Editing a two-helix minibinder against a PEBP family protein

A phenylalanine on a surface helix marks this site on a PEBP family protein, with other aromatic side chains beside it and polar loops nearby. The binder was a 63-residue miniprotein that laid two helices across it. All structures and changes in binding came from computation, not experiment.

Target sequence: MTLERPIAPDPYELLPTVPSFTLTSDDVQNGEPMDARHAHGSTGGENVSPQLTWSDFPAETKSFTVTCYDPDAPTGSGFWHWVLVNVPVGVTQLPSGAGGAAGTDLGGAFSVRNDYGEQGYGGAAPPPGDRPHRYVFAVHALDVDHLDLTPDASPAYVGFNLTFHTLARAVIRPTYQIKE

Starting binder sequence: GDDDSEDDELNRYKLMYFLEMAYEAGEYLEEKLSNSGLSDEEKARRMKAFLEAAPEMYRKIMQ

This is the structural model for those sequences.
């Protein structure tokens, strides 16, 4: 037990309550460890974002933002692994690897820099011996067809903007742990 | 009582989350505006809009 600390609140318990919708994955399941292929290359993983599918979002939805946030990171403010903005409302699924360096052409969607400082999905890299970390994947249904952002936007700045535009949110929470 | 203690703890987490997010977002915006080609008037307008939105975000989080 090298990193003892209180368990951080779920981020979506801290933000204003919004309706939920359905989010499923071929690759990850709530409360279950995700495959090492979704871990960061520094851990021996393949840095592959999981497949995501969503439905039953509000009819008023004009776009989505997709995020992955680790509230358990021992940095005190969590760790943003992925922030994909401006996903068109006609897109309701992402294949495995959609957050990769080659990217996926999704009609103007792009990832901003994650907390590794890289554009795209950065895989899980929890400290060896730490308790399992939650990797909170979320699809945010927005009332605007785009956020006026560039790829150098910080995840916090995106999060600030999401607070004013989110109609509903769908969440799936796999875990990942590296034993000592 | 006990309910007040639990609400106080949750409110502390909400406040910490707001402050961290607003601080980081504000730092990003200031850096971006400093590196822009925008006039001083336009930079001030954009920063003012952000600073006016931050209390609204606070109220959304704390309700």

That phenylalanine, the target's F160, lay against both binder helices. Each design was made from, and compared with, the template, meaning the best binder up to that point. Edits always refer to binder residues.

1. Introduced into the starting template, M57->F produced a predicted loss in binding. M57, on helix 2, had rested against the target's F160, T163 and F164, whereas the variant could not be placed reliably. A rigid ring may have fitted less well than flexible methionine.

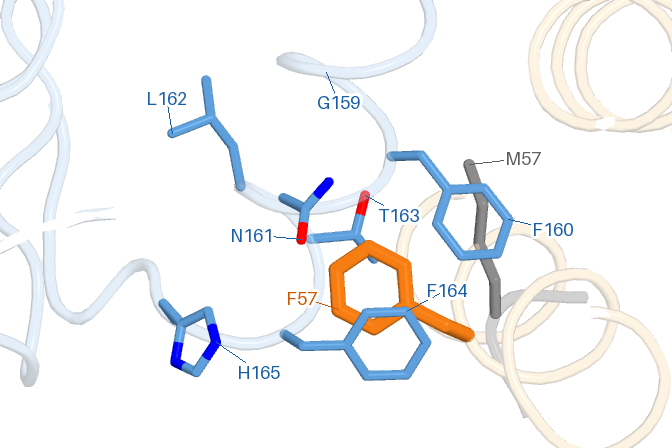
M57->F laid onto the earlier pose near target F160, T163 and F164, with the old side chain gray, the new one orange and target residues blue. In every panel, a dashed line is a polar contact in that particular model; the discussion ignores those that don't recur across predictions.

2. Y17->I appeared detrimental to predicted binding. On helix 1, Y17 had covered the target's L14 and L15; with isoleucine, the binder's placement became uncertain. Hydrophobicity alone was apparently not enough, perhaps because the shorter, branched chain lacked the ring's reach.

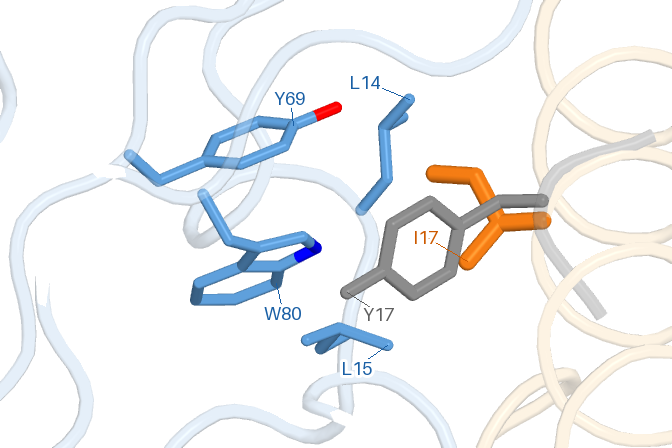
Y17->I with target L14 and L15.

3. For the E24->H variant, the predicted affinity declined. E24, on helix 1, had touched the target's A156, and no dependable complex emerged with histidine. That modest contact did not explain the loss.

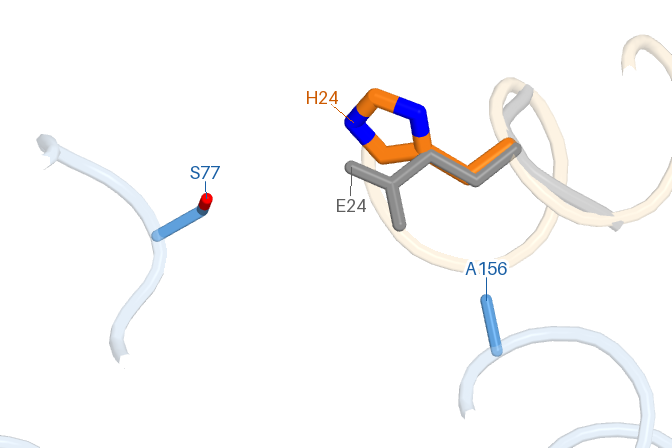
E24->H with target S77 and A156.

4. Introduced together, E20->R, A53->R and K60->M produced a predicted gain in binding. On helix 1, E20 had simply touched the target's S77. R20 also hydrogen-bonded to that serine and its backbone, and formed a salt bridge with target D115, a partner glutamate would repel. On helix 2, R53 kept alanine's contacts with target F160 and F164, while the uncharged M60 added target P16 to lysine's partners, T163 and F164. Elsewhere, binder Y13 reached target A8, but binder Y28 lost its hydrogen bond to target D152 and its contact with S154. No single edit could be credited, and all three entered the template.

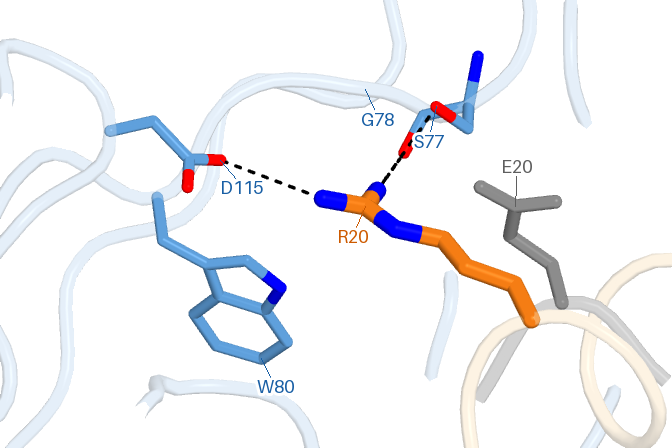
E20->R with target S77, W80 and D115.

5. M21->G appeared strongly detrimental to predicted binding. From helix 1, M21 had spanned the target's A156, G159 and F160, and the glycine variant found no convincing position. Removing the side chain probably left a gap and may have loosened the helix.

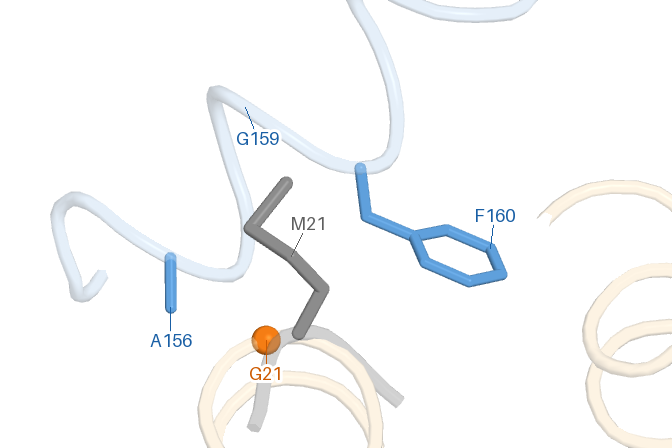
M21->G with target A156, G159 and F160.

6. For the variant combining Y13->R, F50->Y and M57->S, the predicted affinity fell sharply. Y13 had lain against the target's A8, P9 and L14, F50 against F160, and M57 against F160, T163 and F164. The new complex was too uncertain to interpret. Each edit brought polarity to a largely nonpolar contact, but their effects could not be separated.

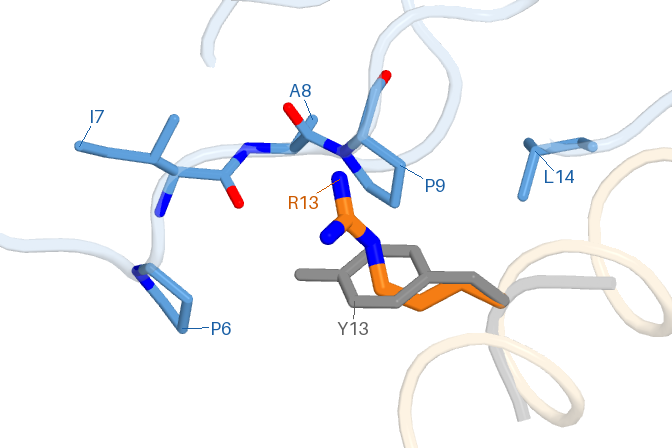
Y13->R laid onto the earlier pose near target A8, P9 and L14.

7. Introduced into the template, Y28->W produced a predicted gain in binding. Y28, on helix 1, had hydrogen-bonded to the target's T150 and touched D152, A153 and Y157. W28 kept the latter contacts, added S154 and hydrogen-bonded to the D152 backbone instead. The broader indole, with its NH donor, seemed to suit this junction of loop and helix. Binder L29 and F50 also reached target Y157, and binder K32 gained a salt bridge with D152. Although binder R20 lost its salt bridge to target D115 and binder E24 left target A156, this design became the template.

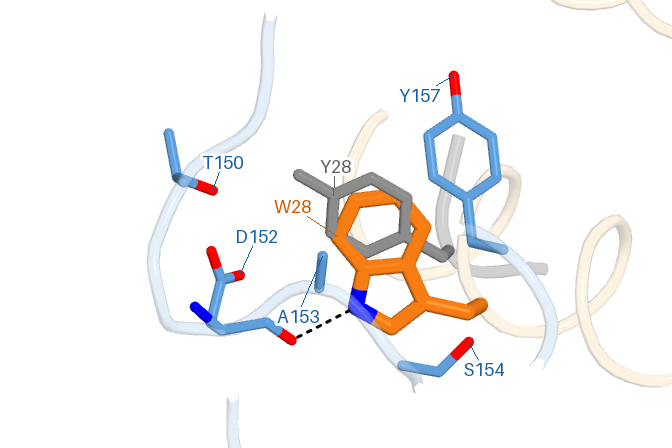
Y28->W with target T150, D152, S154 and Y157.

8. The combination of Y17->I, M21->F and F50->V appeared highly detrimental to predicted binding. Y17 had met the target's L14 and L15, M21 its G159 and F160, and F50 its Y157 and F160. The variant had no trustworthy placement. Y17->I had already been unfavorable alone, but the added bulk at 21 or lost bulk at 50 could also have contributed.

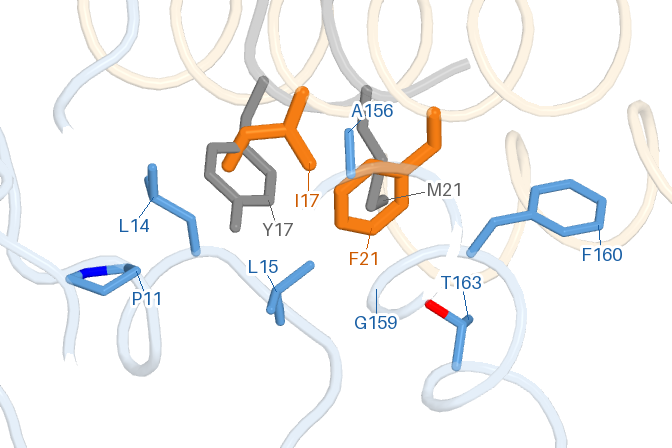
M21->F and Y17->I with target L14, L15, G159 and F160.

9. With R20->P, A54->Q and M60->S, the predicted affinity declined steeply. R20 had hydrogen-bonded to the target's S77 and G76 backbone, A54 had sat against F160, and M60 had touched P16, T163 and F164. No reliable arrangement replaced these contacts. Proline could have distorted helix 1, glutamine crowded F160, or serine left a nonpolar patch uncovered; the design did not distinguish among them.

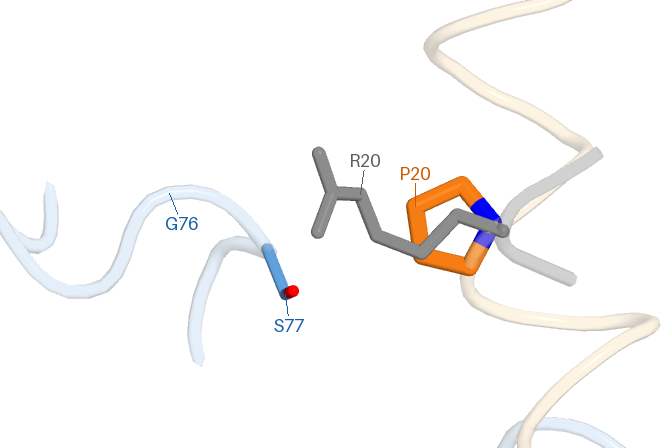
R20->P laid onto the earlier pose near target G76 and S77.

10. Introduced into the template that now carried W28, M57->F produced a large predicted loss in binding. This time a complex could be interpreted, and F57 touched the same target residues as methionine: F160, T163 and F164. However, binder M21 and A54 lost F160, and binder Y13 lost target L14. The ring seemed to keep its own contacts at its neighbors' expense.

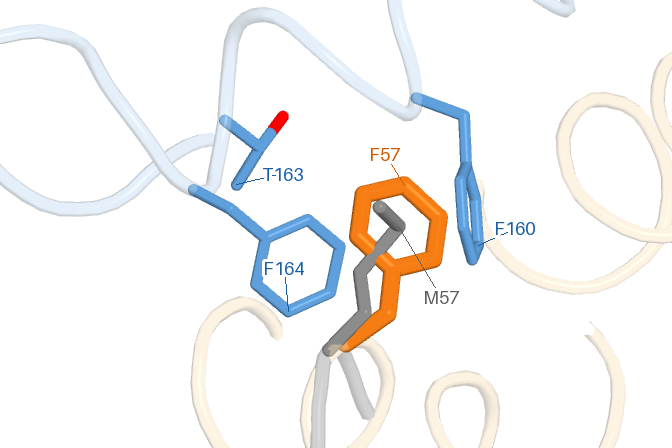
M57->F with target F160, T163 and F164.

11. M21->T appeared roughly neutral for predicted binding. T21 retained methionine's contact with the target's F160 but not with G159, while binder A25 lost F160 and binder Y13 lost target L14. Set beside the glycine result, this suggested that a small side chain reaching F160 could suffice. The template kept M21.

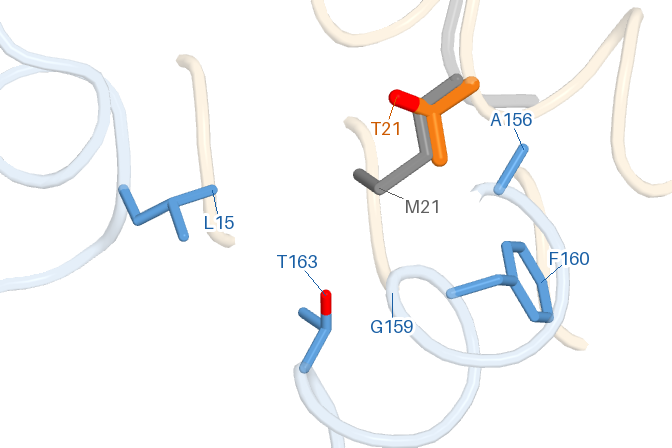
M21->T with target G159 and F160.

12. For the F50->I variant, the predicted affinity dropped markedly. F50, on helix 2, had met the target's Y157 and F160, and the isoleucine variant could not be positioned with any certainty. A branched aliphatic chain probably could not replace a ring against these aromatics. The earlier valine and tyrosine variants had also fared badly, though alongside other edits.

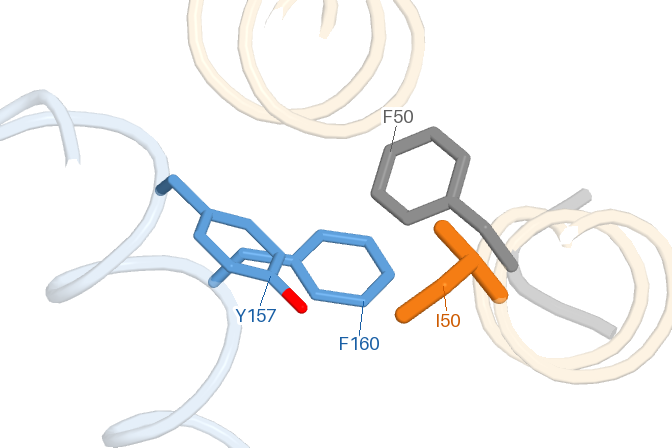
F50->I with target Y157 and F160.

13. Introduced into the template, Y13->N produced a predicted gain in binding. N13, early in helix 1, touched the target's P9 and L14 just as tyrosine had, and binder E24 gained a hydrogen bond to target S77. The smaller residue may have let the helix settle differently, though its own contacts offered no explanation. N13 was carried forward.

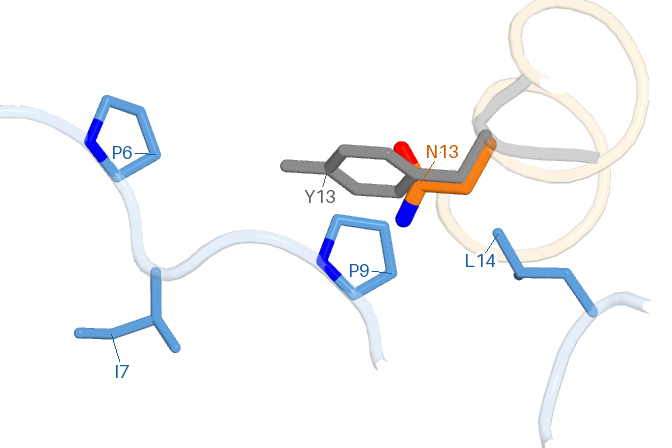
Y13->N with target P9 and L14.

14. Y17->K appeared severely detrimental to predicted binding. Y17 had by now been lying against the target's P11, L14 and L15, and lysine left the binder without a credible placement. As with isoleucine, losing the broad ring was the likely cause, here perhaps compounded by a charge on a nonpolar patch.

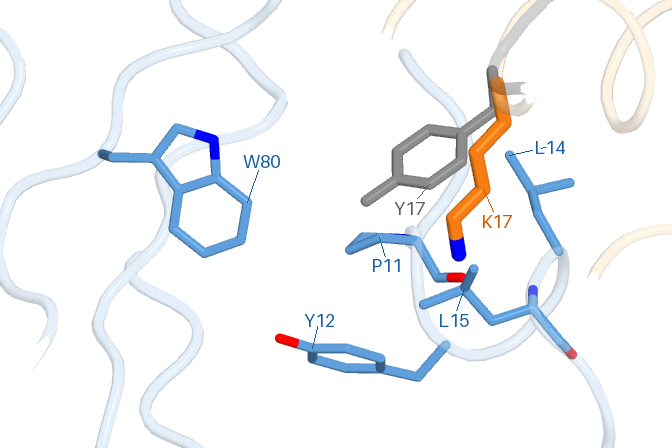
Y17->K laid onto the earlier pose near target P11, L14 and L15.

15. For M57->F in the N13 template, the predicted affinity declined sharply. F57 preserved methionine's contacts with the target's F160, T163 and F164. Binder M21 gained target A156 but again lost F160, and binder I61 lost target P16. The ring once more seemed to disturb the surrounding fit.

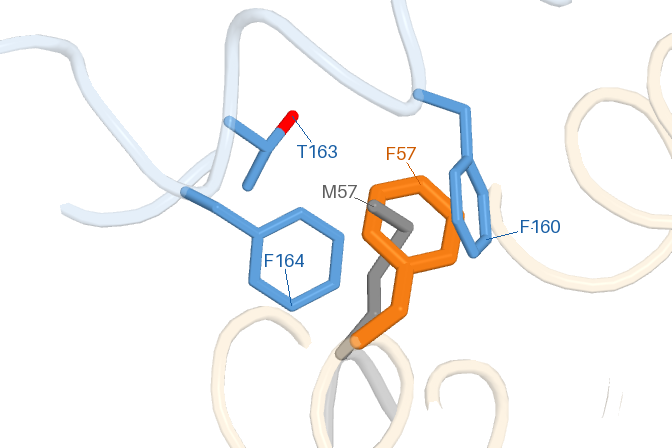
M57->F with target F160, T163 and F164.

The best binder was design 13, carrying Y13->N, E20->R, Y28->W, A53->R and K60->M. Its interface was modelled with confidence, and it was predicted to bind far better than the start.

Final binder sequence: GDDDSEDDELNRNKLMYFLRMAYEAGEWLEEKLSNSGLSDEEKARRMKAFLERAPEMYRMIMQ

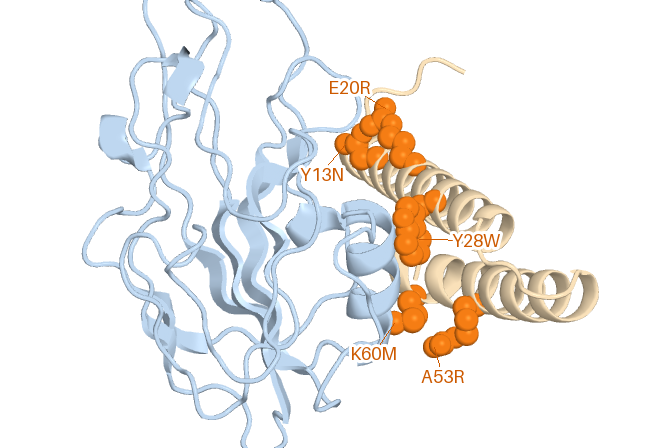
The final complex, with the target pale blue, the binder pale orange and side chains that differ from the start as orange spheres.

Overall, the predictions favored close, largely nonpolar cover for the target's Y157, F160, T163 and F164. The binder supplied it with phenylalanine at 50, flexible methionine at 57 and methionine at 21, where threonine also served, alongside small alanines at 25 and 54. They favored tyrosine at binder position 17 for the target's P11, L14 and L15, and tryptophan at 28 for the loop around target D152, with binder K32 pairing with that aspartate.

At the edges, the predictions preferred asparagine to tyrosine at binder position 13, and glutamate, which ended up hydrogen-bonded to target S77, to histidine at 24. Binder R20, R53 and M60 were supported only as a set. The edits to avoid, by these predictions, were isoleucine or lysine at 17, glycine at 21, isoleucine at 50 and, in every template tried, phenylalanine at 57.